Q: How does a binder cover exposed aromatic and aliphatic side chains when they lie among charged residues and open stretches of loop backbone? That is the problem posed by this site on a cysteine-rich CPCC domain-containing protein from Bacillota.

The target sequence is: MKRIKCPCCGYYTIESEDEVIADICGVCFWQYDWIAQKYPDKIIGPNKISLNEATKNYKQHNISDLRFKNEKYTRNPLPEELPQNNE

The starting design, a helical minibinder of 89 residues, is: SKLLKKLREEKIIEYDEILSEAMQLVRELQMKPKAKLPKVKRKIRKIVRKIYKLMKKILNEPFEINEEEFEEEVEEIMEEAEELIEEIN

In silico complex, binder last:
Amino acid sequence: MKRIKCPCCGYYTIESEDEVIADICGVCFWQYDWIAQKYPDKIIGPNKISLNEATKNYKQHNISDLRFKNEKYTRNPLPEELPQNNE
Amino acid sequence: SKLLKKLREEKIIEYDEILSEAMQLVRELQMKPKAKLPKVKRKIRKIVRKIYKLMKKILNEPFEINEEEFEEEVEEIMEEAEELIEEIN
């Protein structure tokens, strides 16, 4: 199984086997979306916020979407999800 | 060329808005405790594969999509996802 980097938080949290779309990052709660990555300033896709805004939210509040700030949808990254362990 | 790039982008966004409704149902499915059961994971993966095929059409050939057929395919995916939500709720 190959780990894919979440574009919002930068940790390797996406564990899909073949077709990587729609997966939820367990660290920041971003739903993986090819189109949002292609147009990172546009408010599009299932997250209903732009990738660039989601990245700012994560850096400031540890979650991609502030609507879910008080939910139990996020966690700290695991050792195997760190960039240094997936190069 | 600049006008064509803008028209392509707007068409991609148009179809992505439709498809995003199905992707939100997949998020709801993945958040259910029973989503970790092997049988449920396989059903979710089948739904995701149908979404994946439509996403590829949007990105590669947005002007060649038949809008009515696309909406019908998304509706079928959403019905399948909603049935699974009911099953594991």

A: Comparing variants with the current lead, initially the starting design, shows which side chains suit the site. All structures here are computer models, and the binding outcomes are predicted from them rather than measured.

Q: What happens with E9→H and I12→T in the binder's first helix, plus Y52→R in its second?

A: Predicted binding is reduced. H9 still rests against the target's Y39 and K42 but lacks the glutamate's salt bridge to K42. T12 keeps target I35 and adds Y39, while R52 retains only I21 of the tyrosine's target partners E19, I21 and W34. Losing either the charge pair or the aromatic surface could matter, but their effects cannot be separated here.

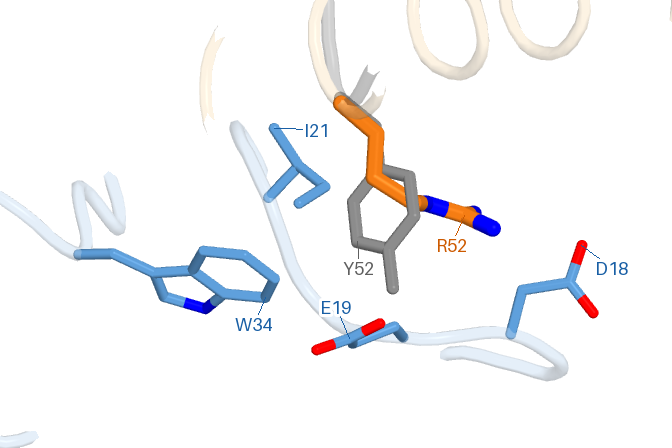
Y52→R, with the old side chain in gray, the new one in orange and target residues D18, E19, I21 and W34 in blue. In every panel, a dashed line is a polar contact in that particular model; the text counts only contacts that most of the models share.

Q: What about L59→I, in the second helix?

A: Predicted binding is essentially unchanged. Both isomers lie against the target's W34 and I35, and binder I13 picks up a contact with target K42. This hydrophobic patch seems to accept either branching pattern, and the current lead keeps leucine.

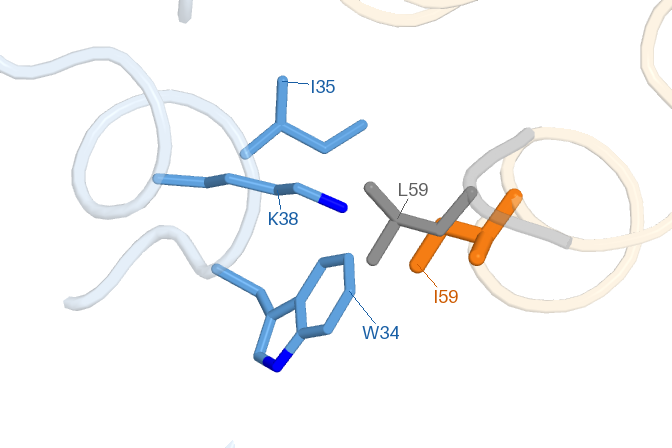
L59→I beside target residues W34, I35 and K38.

Q: And I51→F, on the same helix?

A: That replacement reduces predicted binding. Phenylalanine meets target I21 just as isoleucine does, so the larger ring finds no new partner. The contacts alone do not explain the decline.

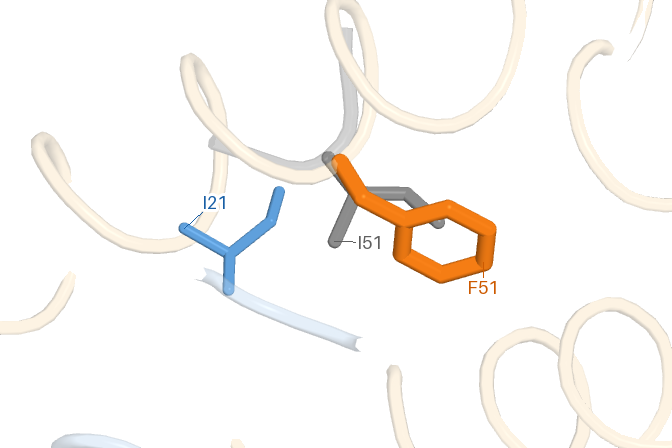
I51→F next to target I21.

Q: Suppose I51→F comes with I58→E and L59→Y?

A: Predicted binding is reduced here too. F51 has no stable contact, and E58 loses the isoleucine's light touch on target I35. Y59 reaches beyond target W34 and I35 to K38 and Y39, and binder Q30 gains hydrogen bonds, but binder I12 and D16 both come off I35. The wider reach may come at the expense of packing along the first helix.

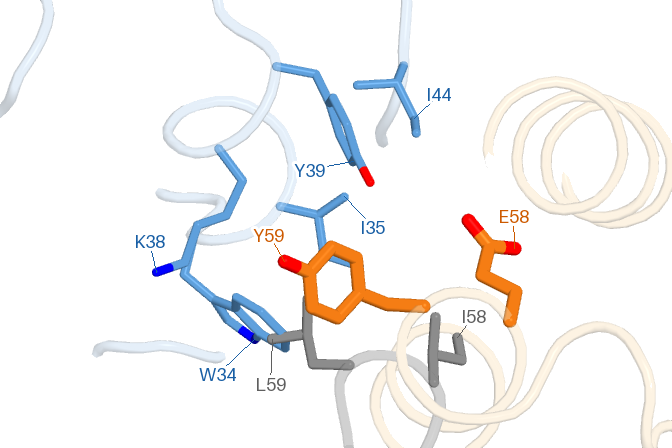
L59→Y and I58→E with target residues W34, I35, K38, Y39 and I44.

Q: What does R27→V do in the first helix?

A: It greatly reduces predicted binding. Arginine lies across the target's I24 and F29, whereas valine touches I24 and Q31 and misses the ring. Binder M23 also loses target A22, and a new salt bridge from binder K56 to target E19 does not compensate. Arginine's long side chain probably serves as a packing surface that valine is too short to supply.

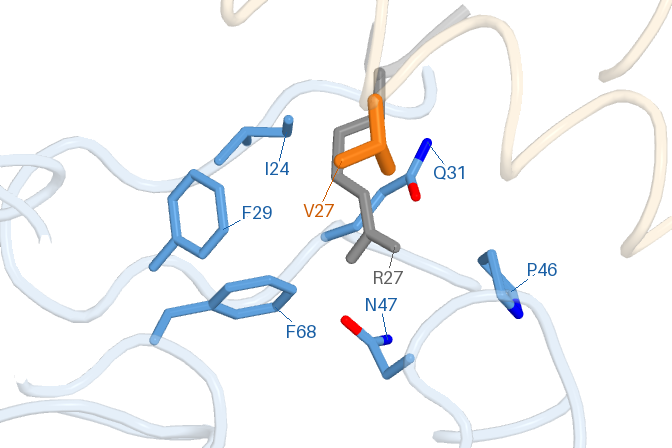
R27→V among target residues including I24, F29 and Q31.

Q: How does E9→Y fare?

A: Predicted binding is reduced. Tyrosine contacts the target's Y39 and K42 but cannot form the glutamate's salt bridge, and binder S20 loses its hydrogen bond to target K48. As with histidine, a ring takes the place of a charge pair, which suggests that an acid suits this spot better.

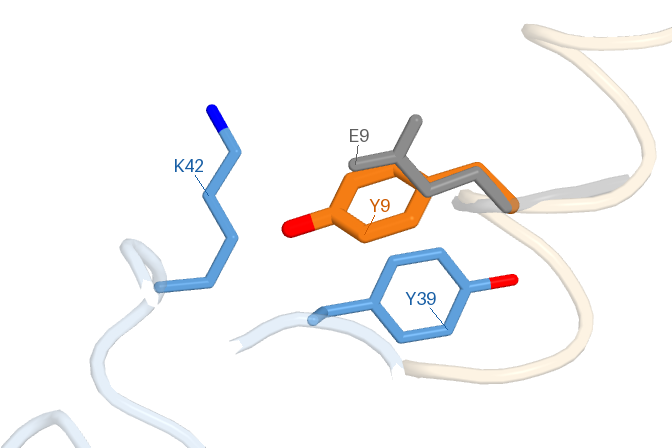
E9→Y beside target Y39 and K42.

Q: What about S20→Y and M23→Y, in the first helix, together with Y52→V?

A: This variant shows sharply reduced predicted binding. Serine sits against target G45 and P46 and hydrogen-bonds to K48, while Y20 only leans on K48. Y23 contacts target G45 and P46, giving up the methionine's A22 and D33 contacts and the backbone hydrogen bond to Q31. V52 loses target E19. Two large rings may fit poorly against this loop, though no replacement can be singled out.

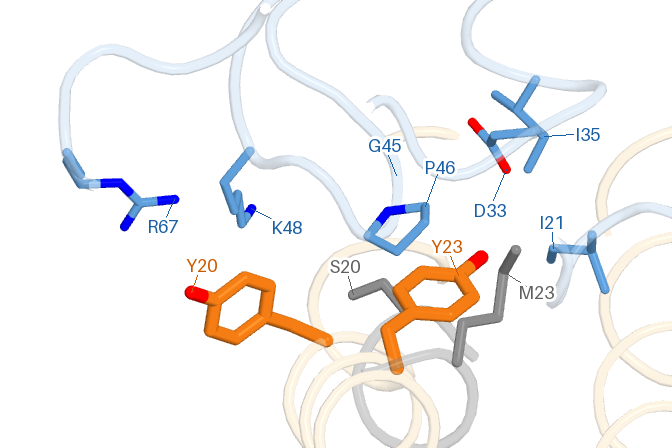
M23→Y and S20→Y near target residues including D33, G45, P46 and K48.

Q: And M31→Y, toward the end of the first helix?

A: Predicted binding is reduced. Tyrosine keeps the methionine's target partners, F29 and Y73, and adds I24, so the contacts give no clear reason. A flexible thioether may simply fit against these aromatics better than a rigid ring.

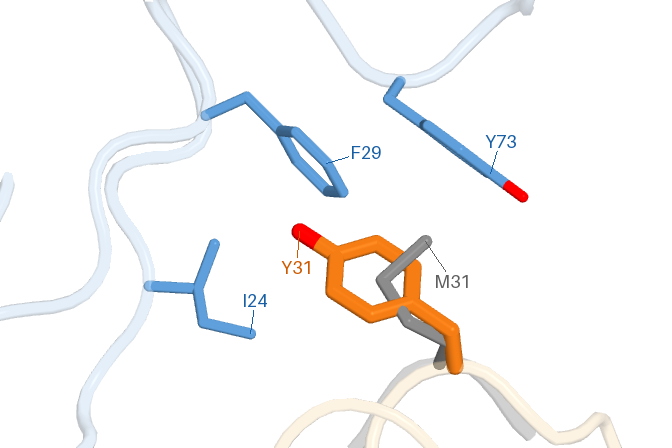
M31→Y with target residues I24, F29 and Y73.

Q: What comes of combining M23→Y, M31→W and L59→V?

A: A large reduction in predicted binding. Y23 keeps target A22 and P46 but loses D33 and the backbone bond to Q31. W31 adds target I24 to F29 and Y73, and V59 stays on W34 and I35. Nearby, binder R27 trades target F29 for Q31 and F68, and binder S20 leaves P46. The bulkier rings plausibly disturb their neighbors, although the individual effects are unresolved.

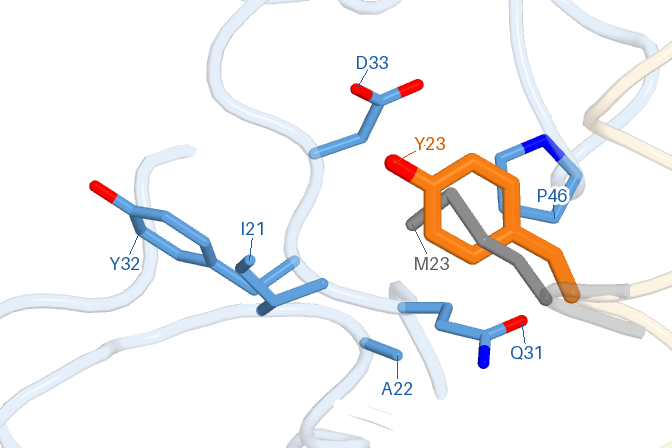
M23→Y amid target residues including A22, Q31, D33 and P46.

Q: How about S20→E?

A: It leaves predicted binding about unchanged. The hydrogen bond to target K48 becomes a salt bridge, but contact with P46 disappears, as does the bond from binder D16 to the target's G45 backbone. Gain and loss appear to cancel, and serine stays.

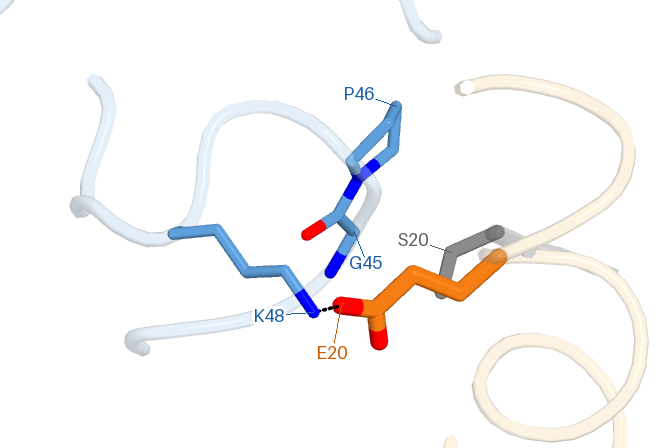
S20→E beside target G45, P46 and K48.

Q: What does M23→V do by itself?

A: Predicted binding is reduced. Methionine spans the target's A22, D33 and P46 and makes a backbone hydrogen bond to Q31, while valine keeps only P46. Taken with the tyrosine variants, this suggests that bridging these separate target segments calls for a long, slender side chain.

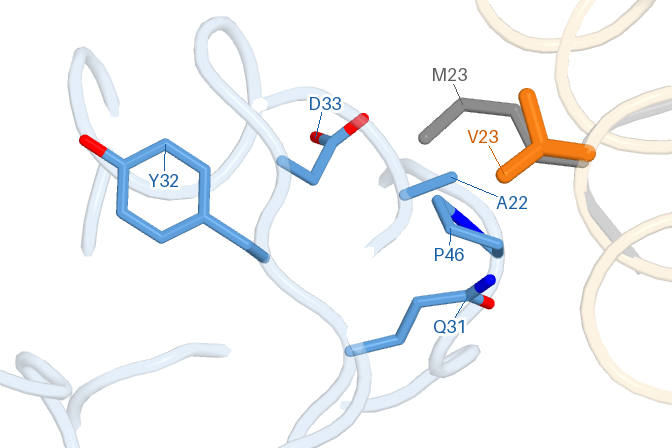
M23→V with target residues A22, Q31, Y32, D33 and P46.

Q: And M55→T, in the second helix?

A: Predicted binding is improved, and this variant becomes the current lead. Threonine touches the same target residues as methionine, W34 and I35. Elsewhere, binder M23 gains target I21, and binder R45 forms a salt bridge with target D23. A shorter side chain may let the helices settle more closely around the tryptophan.

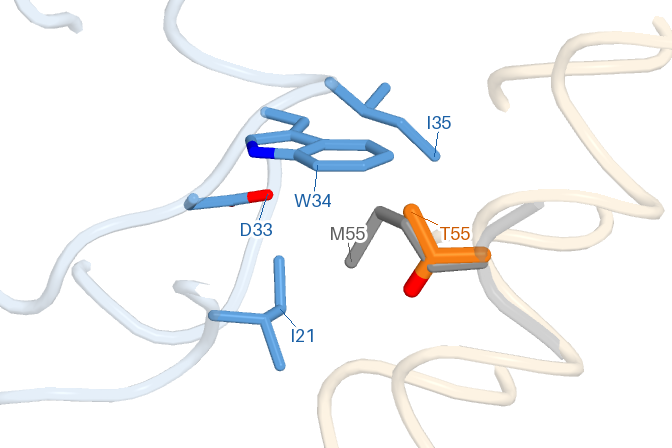
M55→T near target residues I21, D33, W34 and I35.

Q: With T55 in place, what does M31→Y do?

A: Predicted binding is strongly reduced. In the current lead, methionine already reaches target I24, F29 and Y73, and tyrosine drops Y73. Binder R27 gains contacts, but the salt bridge between binder R45 and target D23 is lost. Both backgrounds thus favor methionine.

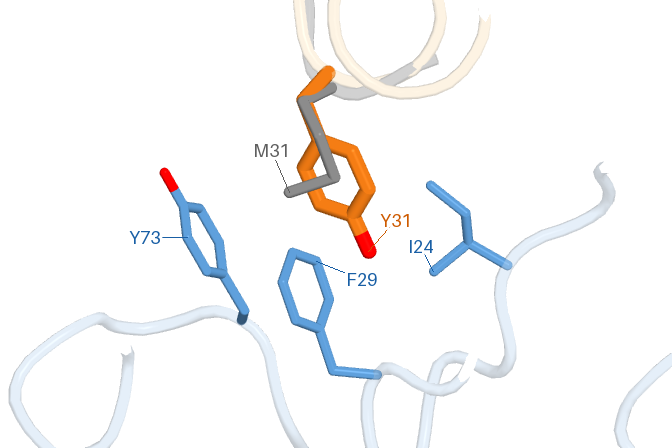
M31→Y in the T55 background, beside target I24, F29 and Y73.

Q: What about D16→H, in the first helix?

A: This improves predicted binding, so H16 joins T55 in the current lead. The aspartate bonds to the target's G45 backbone but sits close to D33, another negative charge. Histidine instead hydrogen-bonds to D33 and nestles against it and target I35 and I44, while binder E17 takes over the bond to G45. Exchanging repulsion for a hydrogen bond is the likely benefit.

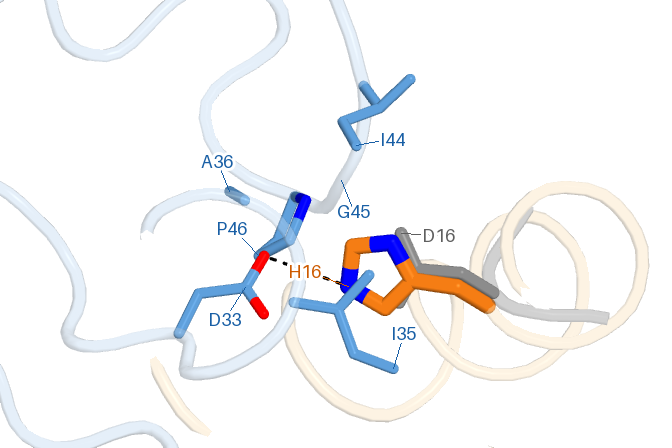
D16→H among target residues including D33, I35, I44 and G45.

Q: How does E82→R, in the third helix, turn out?

A: Predicted binding is effectively unchanged. Neither side chain makes lasting contact with the target, which probably explains why reversing the charge matters so little. E82 is retained.

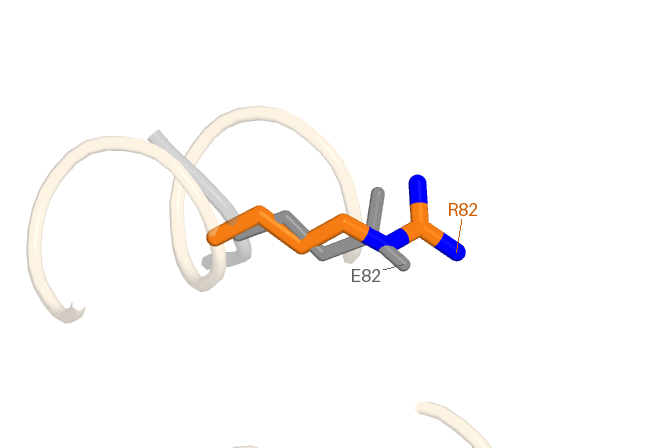
E82→R, with no target residue near enough to be drawn.

Q: What happens with I12→M, Y52→R and T55→I together?

A: Predicted binding is greatly reduced. Position 12 moves from target I35 to W34. R52 keeps target I21 and bonds to the D18 backbone but leaves E19 and W34, while I55 abandons W34 and I35 for I21. The salt bridge from binder E9 to target K42 also goes. Both variants containing R52 lose the tyrosine's contact with W34, a possible shared cause that neither isolates.

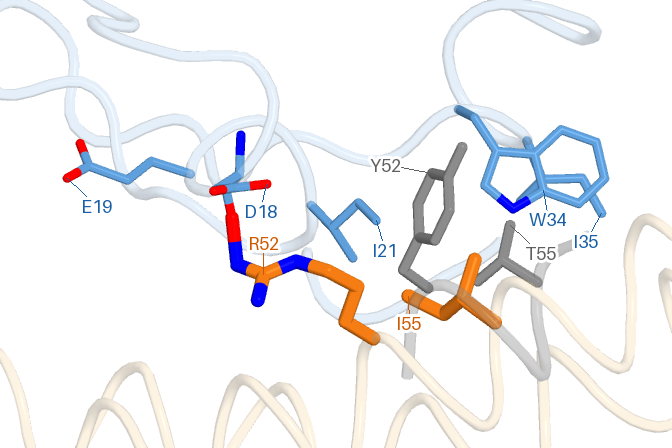
Y52→R and T55→I with target residues D18, E19, I21, W34 and I35.

Q: And V26→M, in the first helix?

A: Predicted binding remains roughly unchanged. Valine rests on target A22, whereas methionine only grazes Q31. Binder Q30 gains a hydrogen bond to the A22 backbone and binder H16 and M23 add packing, but binder Y52 loses target I21. These shifts seem to balance, and the current lead stands.

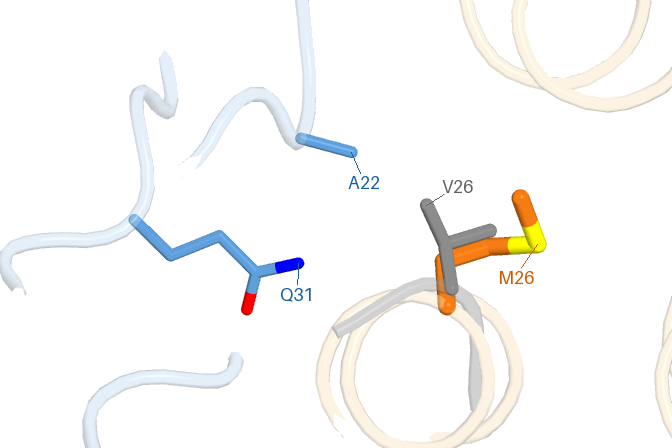
V26→M beside target A22 and Q31.

Q: What about H16→D and T55→S, with M78→K in the third helix?

A: Together they reduce predicted binding. D16 again faces the negative charge of target D33, without the histidine's hydrogen bond. S55 hydrogen-bonds to target W34 but loses I35, and position 78 has no steady hold on the target either way. The earlier single replacement at position 16 makes the restored aspartate the likeliest cause.

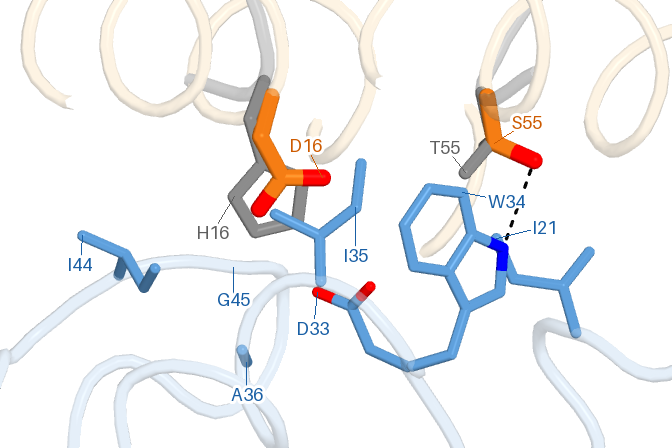
H16→D and T55→S near target residues including D33, W34, I35 and I44.

Q: What about Q24→I and V26→M in the first helix, with T55→S?

A: Predicted binding is improved, and all three replacements enter the current lead. The binder's new I24 lies on target P46, as glutamine does, but offers the proline ring a nonpolar surface. M26 brushes target A22 and Q31. S55 gives up target I35 and adds a hydrogen bond to W34, while binder Q30 bonds to the target's A22 backbone. V26→M alone changes little, which points toward the other two replacements or the combination, without settling the credit.

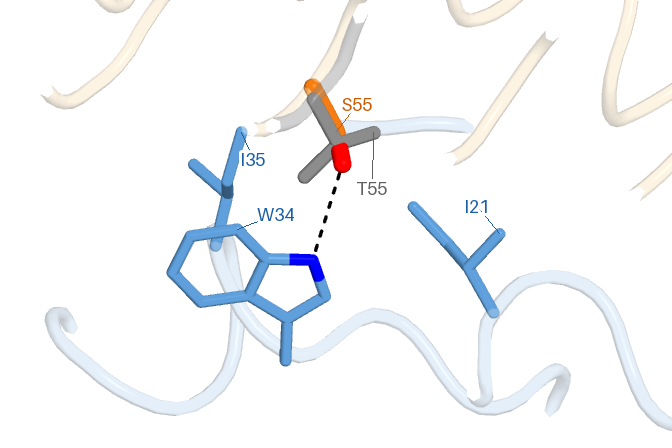
T55→S beside target residues I21, W34 and I35.

Q: Which design is best overall?

A: The variant just described, whose predicted binding is greatly improved over the start and whose interface is modeled with confidence. Relative to the starting design it carries D16→H, Q24→I, V26→M and M55→S.

Its sequence is: SKLLKKLREEKIIEYHEILSEAMILMRELQMKPKAKLPKVKRKIRKIVRKIYKLSKKILNEPFEINEEEFEEEVEEIMEEAEELIEEIN

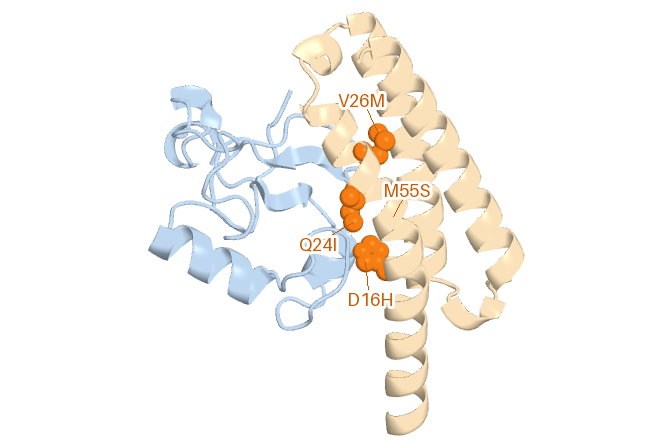
The whole final complex, with the target in pale blue, the binder in pale orange and side chains that differ from the start as orange spheres.

Q: So what does this target want from a binder?

A: The predictions favor two helices that cover its hydrophobic patches while matching the charges beside them. On the first helix, that means an acid at position 9 for target K42, and histidine at 16 to hydrogen-bond with target D33. Serine or glutamate serves at 20, beside the target's G45 loop, and isoleucine at 24 is compatible with target P46. Long, flexible side chains are favored further along: M23 between target A22, D33 and P46, R27 across target I24 and F29, and M31 against target F29 and Y73.

On the second helix, the favored arrangement surrounds target W34 with Y52, a small hydroxyl-bearing residue at 55, and leucine or isoleucine at 59. Binder I51 covers target I21. Binder R45 and R49 face the target's acidic D18 and E19, though no variant tests them.

The predictions argue against aspartate at 16, valine at 23 or 27, tyrosine at 9 or 31, and phenylalanine at 51. Tyrosine at 23 and arginine at 52 also look unfavorable, but that evidence comes only from combined replacements.